# Varying a minibinder against UPF0250 protein ARC20_12180

The target is UPF0250 protein ARC20_12180.

Target sequence: MEIKSDNPDHGFQFPGTFELSAMGTADKGLETELPRLLTDSGVEVLEERISWRHSSNGKYVSVRIGFRAESREQYDAAHAALRDHPEVKWTL

Starting binder sequence: NNNLAGMTPAERKYLEMFRLFAKLLDKKEELKKAIANGSSIAKIKRVALQIIITKIKMRAVAAQ

Computed backbone of the complex, before any changes:
């Protein structure tokens, strides 16, 4: 327990707008699948805040997804949905 | 909104994390090839250590 923090969520305020990034293998359709996965997890994905980039050698992709969440529980569910996807190797 | 002179701290963190992630996965492939090719134990240990170091750096960047 961090008793010196004035805010247990360390600045997370709900409802709010957030961003998660998921990194994995390129050419697996993650850029279209992961935003849908987040919507299915219960958060409101913001279409204008979806972007992706490939690594310099083209082997990997990072998908950035902006979304609105009503609670920490919704945020955590969205993060877990990305982290548990078999083609997602890292989340930020 | 076009900050051509520099990146925000959050954008730098994101780009550095992706760079480290790509390095991690490339090093994991290098390790698999070294084992399959019968490389020296010293080579295998060196690549394995590089993987560990990269993971530590990723955790540090994530904590920023």
């Amino acid at each position: 327990m961090e008793i010196k923090s004035d805010n247990p969520d360390h600045g997370f305020q709900f409802p709010g707008t957030f961003e998660l990034s998921a990194m994995g293998t390129a050419d697996k359709g993650l850029e279209t699948e992961l935003p849908r996965l987040l919507t299915d997890s219960g958060v409101e994905v913001l279409e204008e805040r979806i972007s992706w980039r490939h690594s310099s050698n083209g082997k990997y992709v990072s998908v950035r997804i902006g979304f609105r969440a009503e609670s920490r529980e919704q945020y955590d569910a969205a993060h877990a949905a990305l982290r548990d996807h078999p083609e997602v190797k890292w989340t930020l | 909104n076009n900050n051509l002179a520099g990146m925000t701290p959050a954008e730098r963190k994101y780009l550095e994390m992706f760079r480290l992630f790509a390095k991690l996965l490339d090093k994991k492939e290098e390790l698999k090839k070294a084992i399959a090719n019968g490389s020296s134990i010293a080579k295998i240990k060196r690549v394995a250590l590089q993987i560990i170091i990269t993971k530590i750096k990723m955790r540090a960047v994530a904590a920023q």

All the structures and effects on binding here are computed predictions, presumably reasonable guesses but never measured.

## The aromatic face of helix 1 and its surroundings

Does F21Y improve the binder's predicted affinity for the target? No, predicted affinity drops sharply. In the starting design, F21 on the binder's first helix nestles against the target's M23, G24, Y60, K89 and W90. Tyrosine adds only a hydroxyl, yet the binder can no longer be placed reliably. This largely greasy site may have no room for a polar group at the tip of the ring.

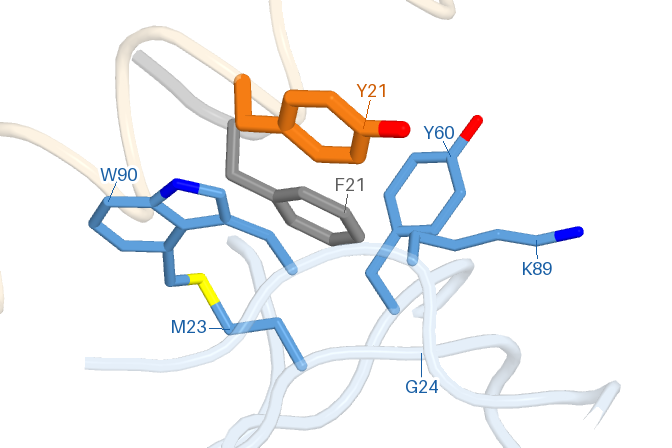
F21Y, with the old side chain in gray, the new one in orange, and target residues M23, G24, Y60, K89 and W90 in blue. Each close-up shows one of several predicted models, with close polar atoms joined by dashes; a bond that most other predictions lack is treated as absent in the text.

Relative to the starting design, is the F18M variant predicted to bind more tightly or more loosely? Much more loosely, the prediction says. The binder's F18, also on helix 1, lies across the target's strands, touching M23, R53 to S55, and Y60 to S62. With methionine, no convincing complex forms. Methionine is hydrophobic too, so what is missing is probably the flat, rigid ring.

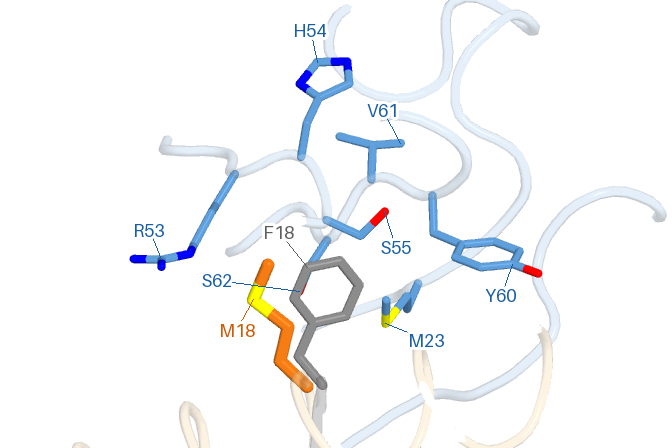
F18M beside target residues M23, R53 to S55, and Y60 to S62.

Does L25E help or harm modelled binding? It helps, and this becomes the best design so far. The binder's L25, farther along helix 1, rests on the target's Y60. Glutamate keeps that contact and also reaches the target's K89, while the binder's Y14 loses touch with target L92. A negative charge near lysine plausibly suits this spot, although no salt bridge appears.

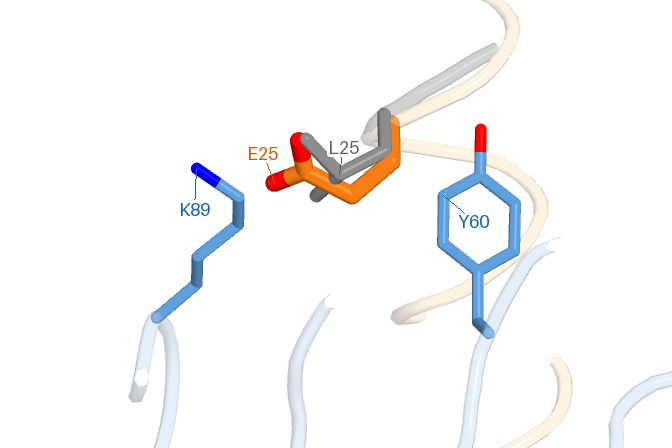
L25E with the target's Y60 and K89.

With L25E carried forward, does F18R raise the expected affinity? No, expected affinity falls a long way. Phenylalanine's broad contact with the target's strands gives way to a complex with no dependable arrangement. Arginine probably pays a price for burying its charge, especially next to the target's own R53.

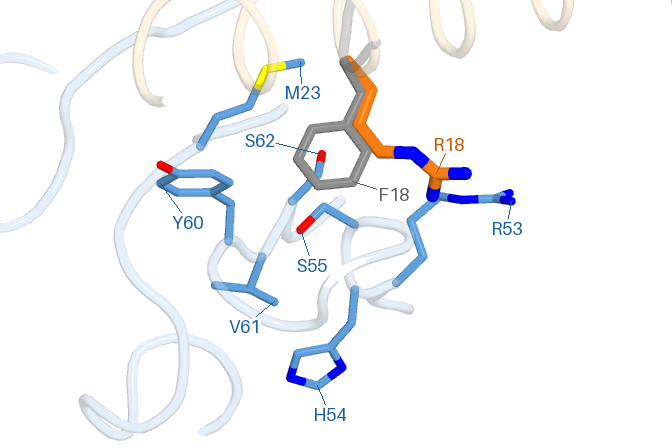
F18R laid onto the earlier design's pose, with target residues including M23, R53, Y60 and S62.

Is the A5S variant a tighter or a looser binder in the predictions? Neither, as its computed affinity about matches the best design so far. Position 5 sits in a binder loop, where neither alanine nor serine makes lasting contact with the target. The added hydroxyl seems to have nothing to work on, and A5 stays.

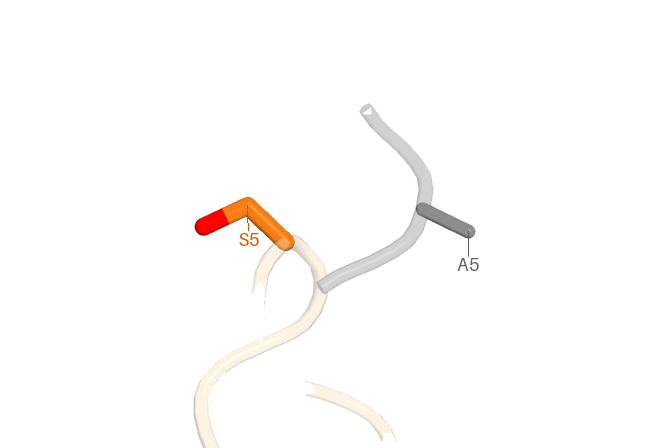
A5S with the old binder laid onto the new pose and no target residue close enough to draw.

Put plainly, does F21Q help or harm predicted binding? It harms it badly. Glutamine still touches the target's M23 and W90, and even hydrogen bonds to W90, but gives up the ring's contacts with G24, Y60 and K89. Elsewhere, the binder's Y14 trades target R53 and S62 for L92, and its M17 leaves target M23. The hydrogen bond appears to be poor compensation for a well-fitted hydrophobic ring.

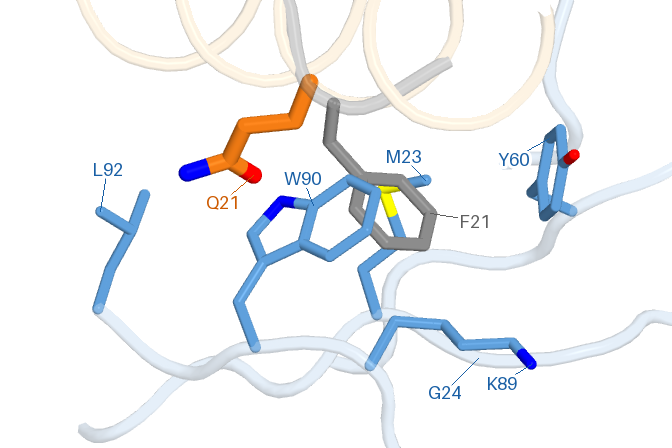
F21Q among the target's M23, G24, Y60, K89, W90 and L92.

Does F21E improve the computed affinity? No, it drops steeply in the prediction, and the binder has no clear placement on the target. The target's K89 is nearby, but glutamate would also have to sit against M23 and W90, where the phenylalanine packs. Stripping water from a charge in such surroundings is likely too costly.

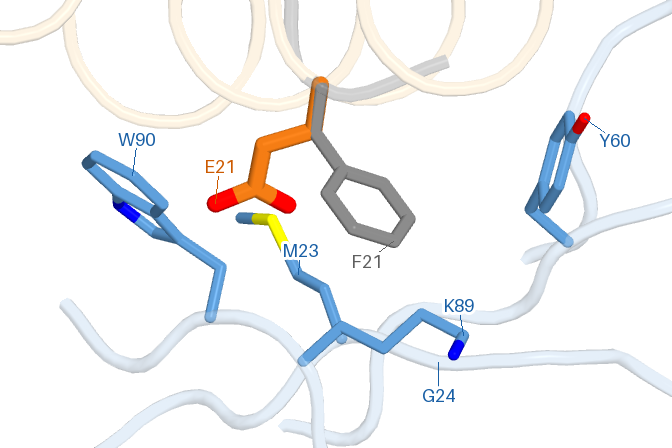
F21E laid onto the earlier design's pose, with target residues M23, G24, Y60, K89 and W90.

## Around the target's W90 and L92

Compared with the best design so far, is the A62Q variant expected to bind more tightly or more loosely? More tightly, by prediction, so A62Q is carried forward with L25E. On the binder's second helix, A62 only grazes the target's L92. The longer glutamine hydrogen bonds to target W90, and the binder's Y14 regains its contact with target L92. The amide probably helps by giving helix 2 a specific polar attachment that alanine cannot offer.

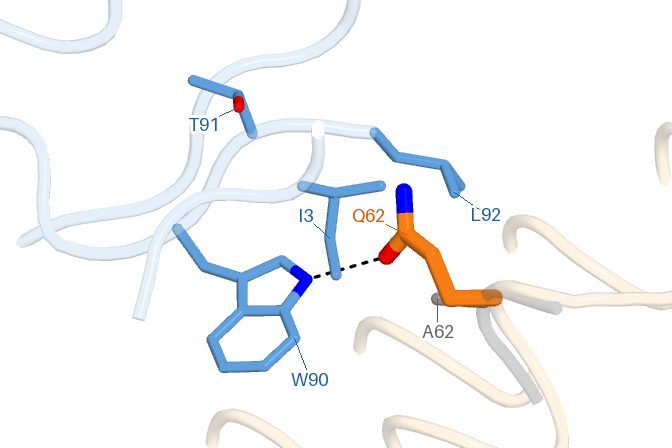
A62Q with target residues I3, W90, T91 and L92.

Does Q62Y help or harm binding as modelled? It harms it, and Q62 stays. Tyrosine leans on the target's L92 but gives up the hydrogen bond to W90, and the binder's M17 loses contact with target M23. This suggests that a well-placed polar group is worth more here than extra bulk.

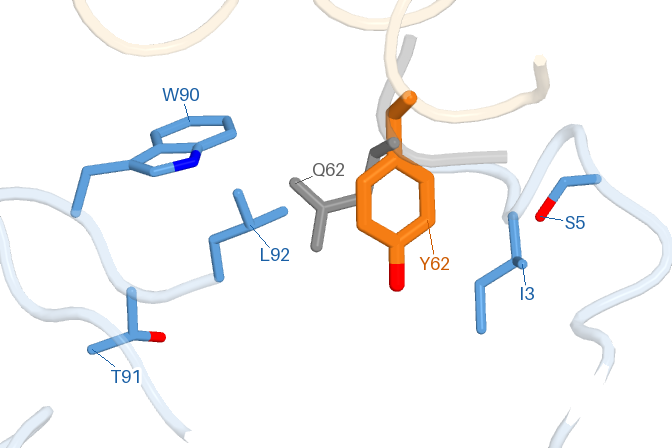
Q62Y with target residues I3, S5, W90, T91 and L92.

Can M17Y improve the predicted affinity? No, predicted affinity drops. The binder's M17, on helix 1, fits against the target's M23, W90 and L92. Tyrosine keeps these partners and adds a hydrogen bond to W90, but its neighbors lose out: binder Y14 parts from target S21 and L92, and binder F21 from target G24. The stiff ring may disrupt a fit that flexible methionine allows.

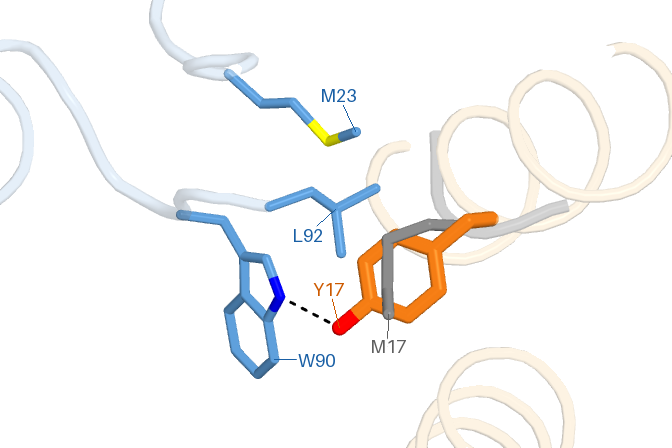
M17Y against the target's M23, W90 and L92.

## Along the target's strands and the adjoining loop

Now that the binder carries L25E+A62Q, is the F18R variant modelled as tighter or looser? Far looser once more. The phenylalanine's packing around the target's M23, R53 and Y60 is replaced by no trustworthy binding mode. The added hydrogen bond from helix 2 apparently cannot make up for a charge at the center of the interface.

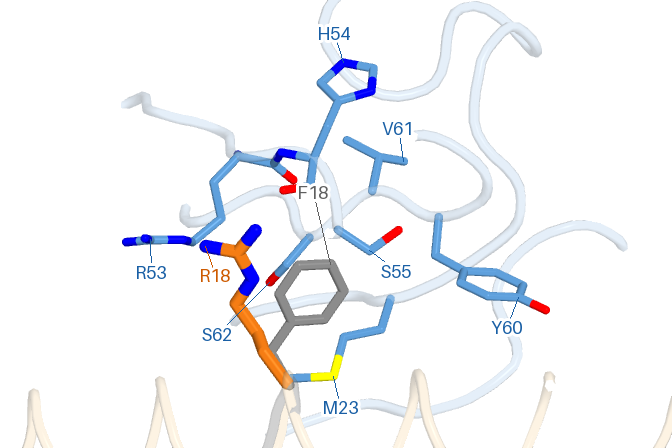
F18R laid onto the pose of the earlier L25E+A62Q design, with target residues including M23, R53, Y60 and S62.

Is E25R a help or a harm to predicted binding? A serious harm. In the best design so far, the binder's E25 rests on the target's Y60, whereas with arginine the binder's position becomes uncertain. Reversing the charge near the target's K59 and K89 plausibly turns attraction into repulsion.

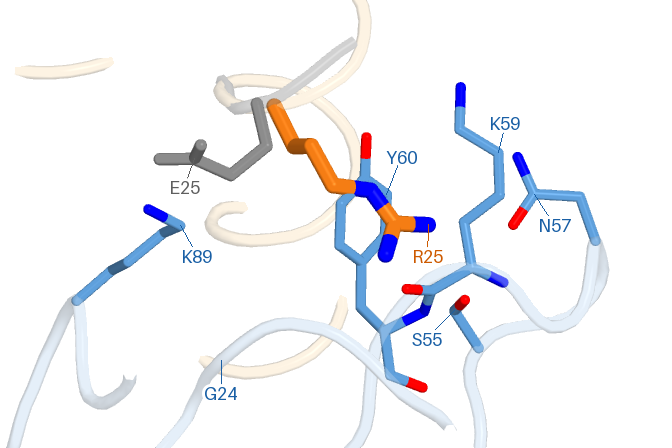
E25R laid onto the earlier design's pose, with target residues G24, S55, N57, K59, Y60 and K89.

Does Y14S increase the expected affinity? No, expected affinity holds about steady. The binder's Y14, on helix 1, touches the target's S21, R53, S62, R64 and L92, and hydrogen bonds to S62. Serine merely brushes target S21, M23, R64 and L92. The contacts do not explain why losing so much costs so little. Y14 is retained.

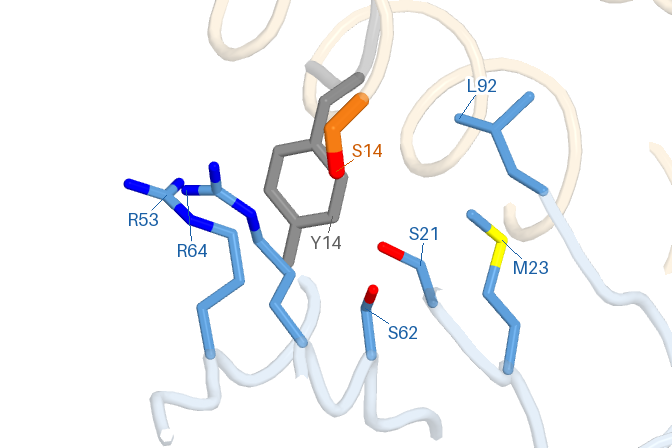
Y14S with target residues S21, M23, R53, S62, R64 and L92.

Against the best design so far, is the E25W variant predicted to be tighter or looser? Looser. Tryptophan keeps glutamate's contact with the target's Y60 and adds K89, while the binder's Y14 picks up target M23. Like leucine, though, it is uncharged, so the result fits the idea that negative charge matters more here than hydrophobic surface.

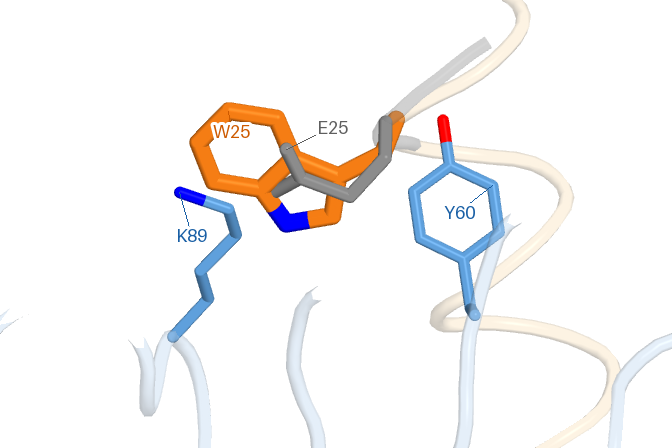
E25W with the target's Y60 and K89.

Does F18H help or harm computed binding? Neither, really, and F18 stays. Histidine holds on to the target's R53, H54, S55 and S62 and hydrogen bonds to S62, but lets go of M23, Y60 and V61. The binder's Y14 shifts its hydrogen bond to the backbone of target S62 and leaves R53. Binder E11 also loses its salt bridge with target R64, while binder Q62 gains contact with target L92. Given how methionine and arginine fare, a flat aromatic ring looks like the main requirement at position 18.

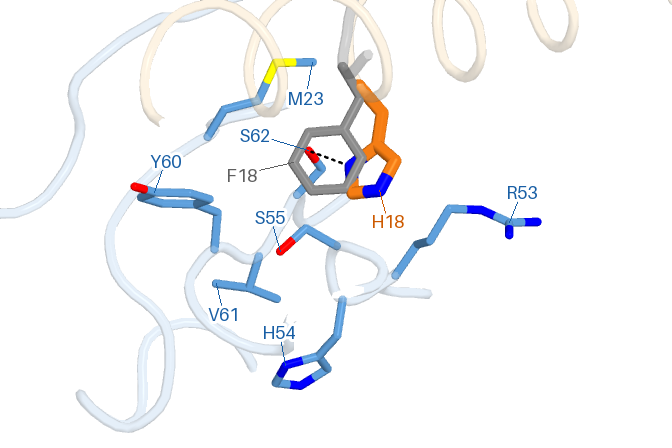
F18H beside target residues M23, R53 to S55, and Y60 to S62.

Does Y14D improve the modelled affinity? No, modelled affinity plunges. Where tyrosine spans the target's strands from S21 to R64, aspartate leaves the complex without a reliable structure. Since serine is tolerated, losing the ring is unlikely to be the whole cause. A partly buried negative charge is a likelier problem, even with target arginines close by.

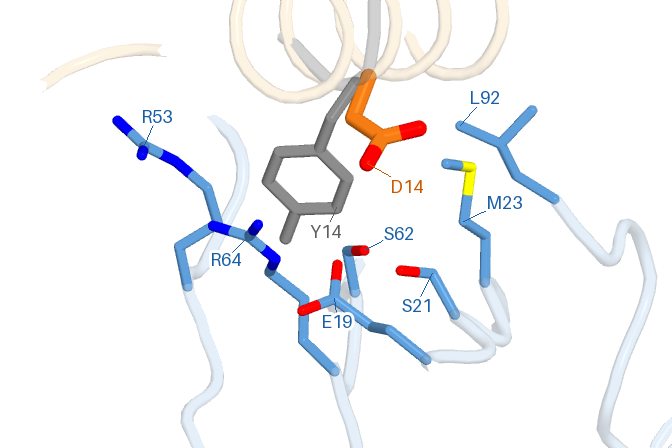
Y14D laid onto the earlier design's pose, with target residues E19, S21, M23, R53, S62, R64 and L92.

Should we expect the A22F variant to bind more tightly or more loosely? More loosely, according to the prediction. The binder's small A22, on helix 1, sits against the target's Y60. Phenylalanine also reaches the target's loop residues S55 and N57, but the binder's D26 loses its salt bridge with target K59 and its hydrogen bonding to Y60. The ring seems to crowd out polar contacts worth more than its own packing.

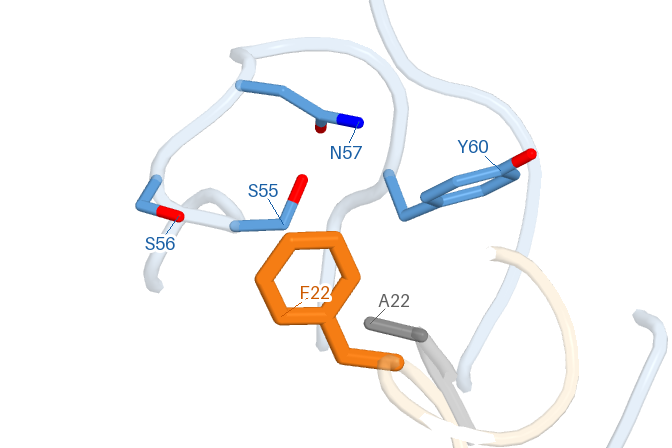
A22F with target residues S55, S56, N57 and Y60.

## The rim of helix 1

Does K13M help or harm predicted binding? It does little either way, so K13 stays. At this position on the binder's first helix, lysine and methionine both just skim the target's L92. Binder Q62 gains contact with target L92 while binder M17 loses target M23, a reshuffle with no clear net effect.

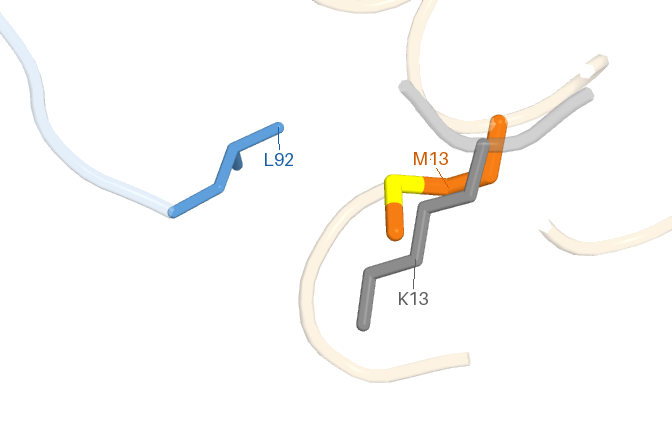
K13M near the target's L92.

## The interface as a whole

The best design overall carries L25E+A62Q. It is predicted to bind far better than the starting design, and its interface is modelled with confidence.

Final binder sequence: NNNLAGMTPAERKYLEMFRLFAKLEDKKEELKKAIANGSSIAKIKRVALQIIITKIKMRAVQAQ

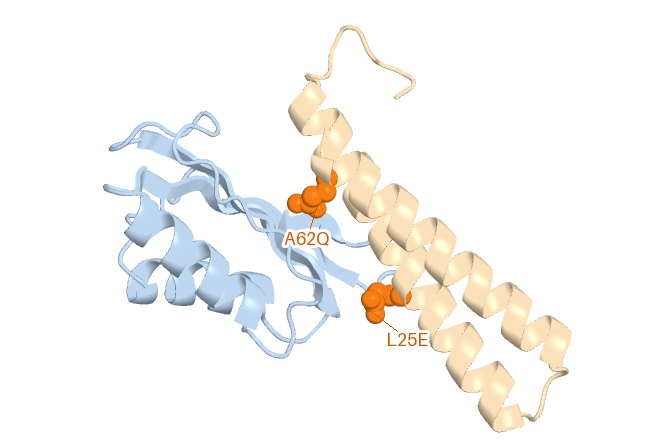
The whole final complex, with the target in pale blue, the binder in pale orange, and the side chains from L25E+A62Q as orange spheres.

The predictions favor a helix that lays rings across the target's strands, with binder positions 18 and 21 carrying the interface. Position 21 prefers phenylalanine against the target's M23, Y60 and W90, and tyrosine, glutamine and glutamate are all very costly there. Position 18 accepts phenylalanine or histidine, but not methionine or arginine. Beside these rings, the binder does better with a flexible M17 and a small A22 than with the bulkier aromatics tried.

Around that core, the predictions favor well-placed polar groups on the binder: glutamate at 25 near the target's lysines, glutamine at 62 to hydrogen bond with target W90, and room for D26 to reach target K59 and Y60. Binder position 14 takes tyrosine or serine, and the mutations tried at 5 and 13 make little difference. The predictions argue against charge at 18 or 21, aspartate at 14, arginine at 25, and any bulk that gains contacts at the expense of its neighbors.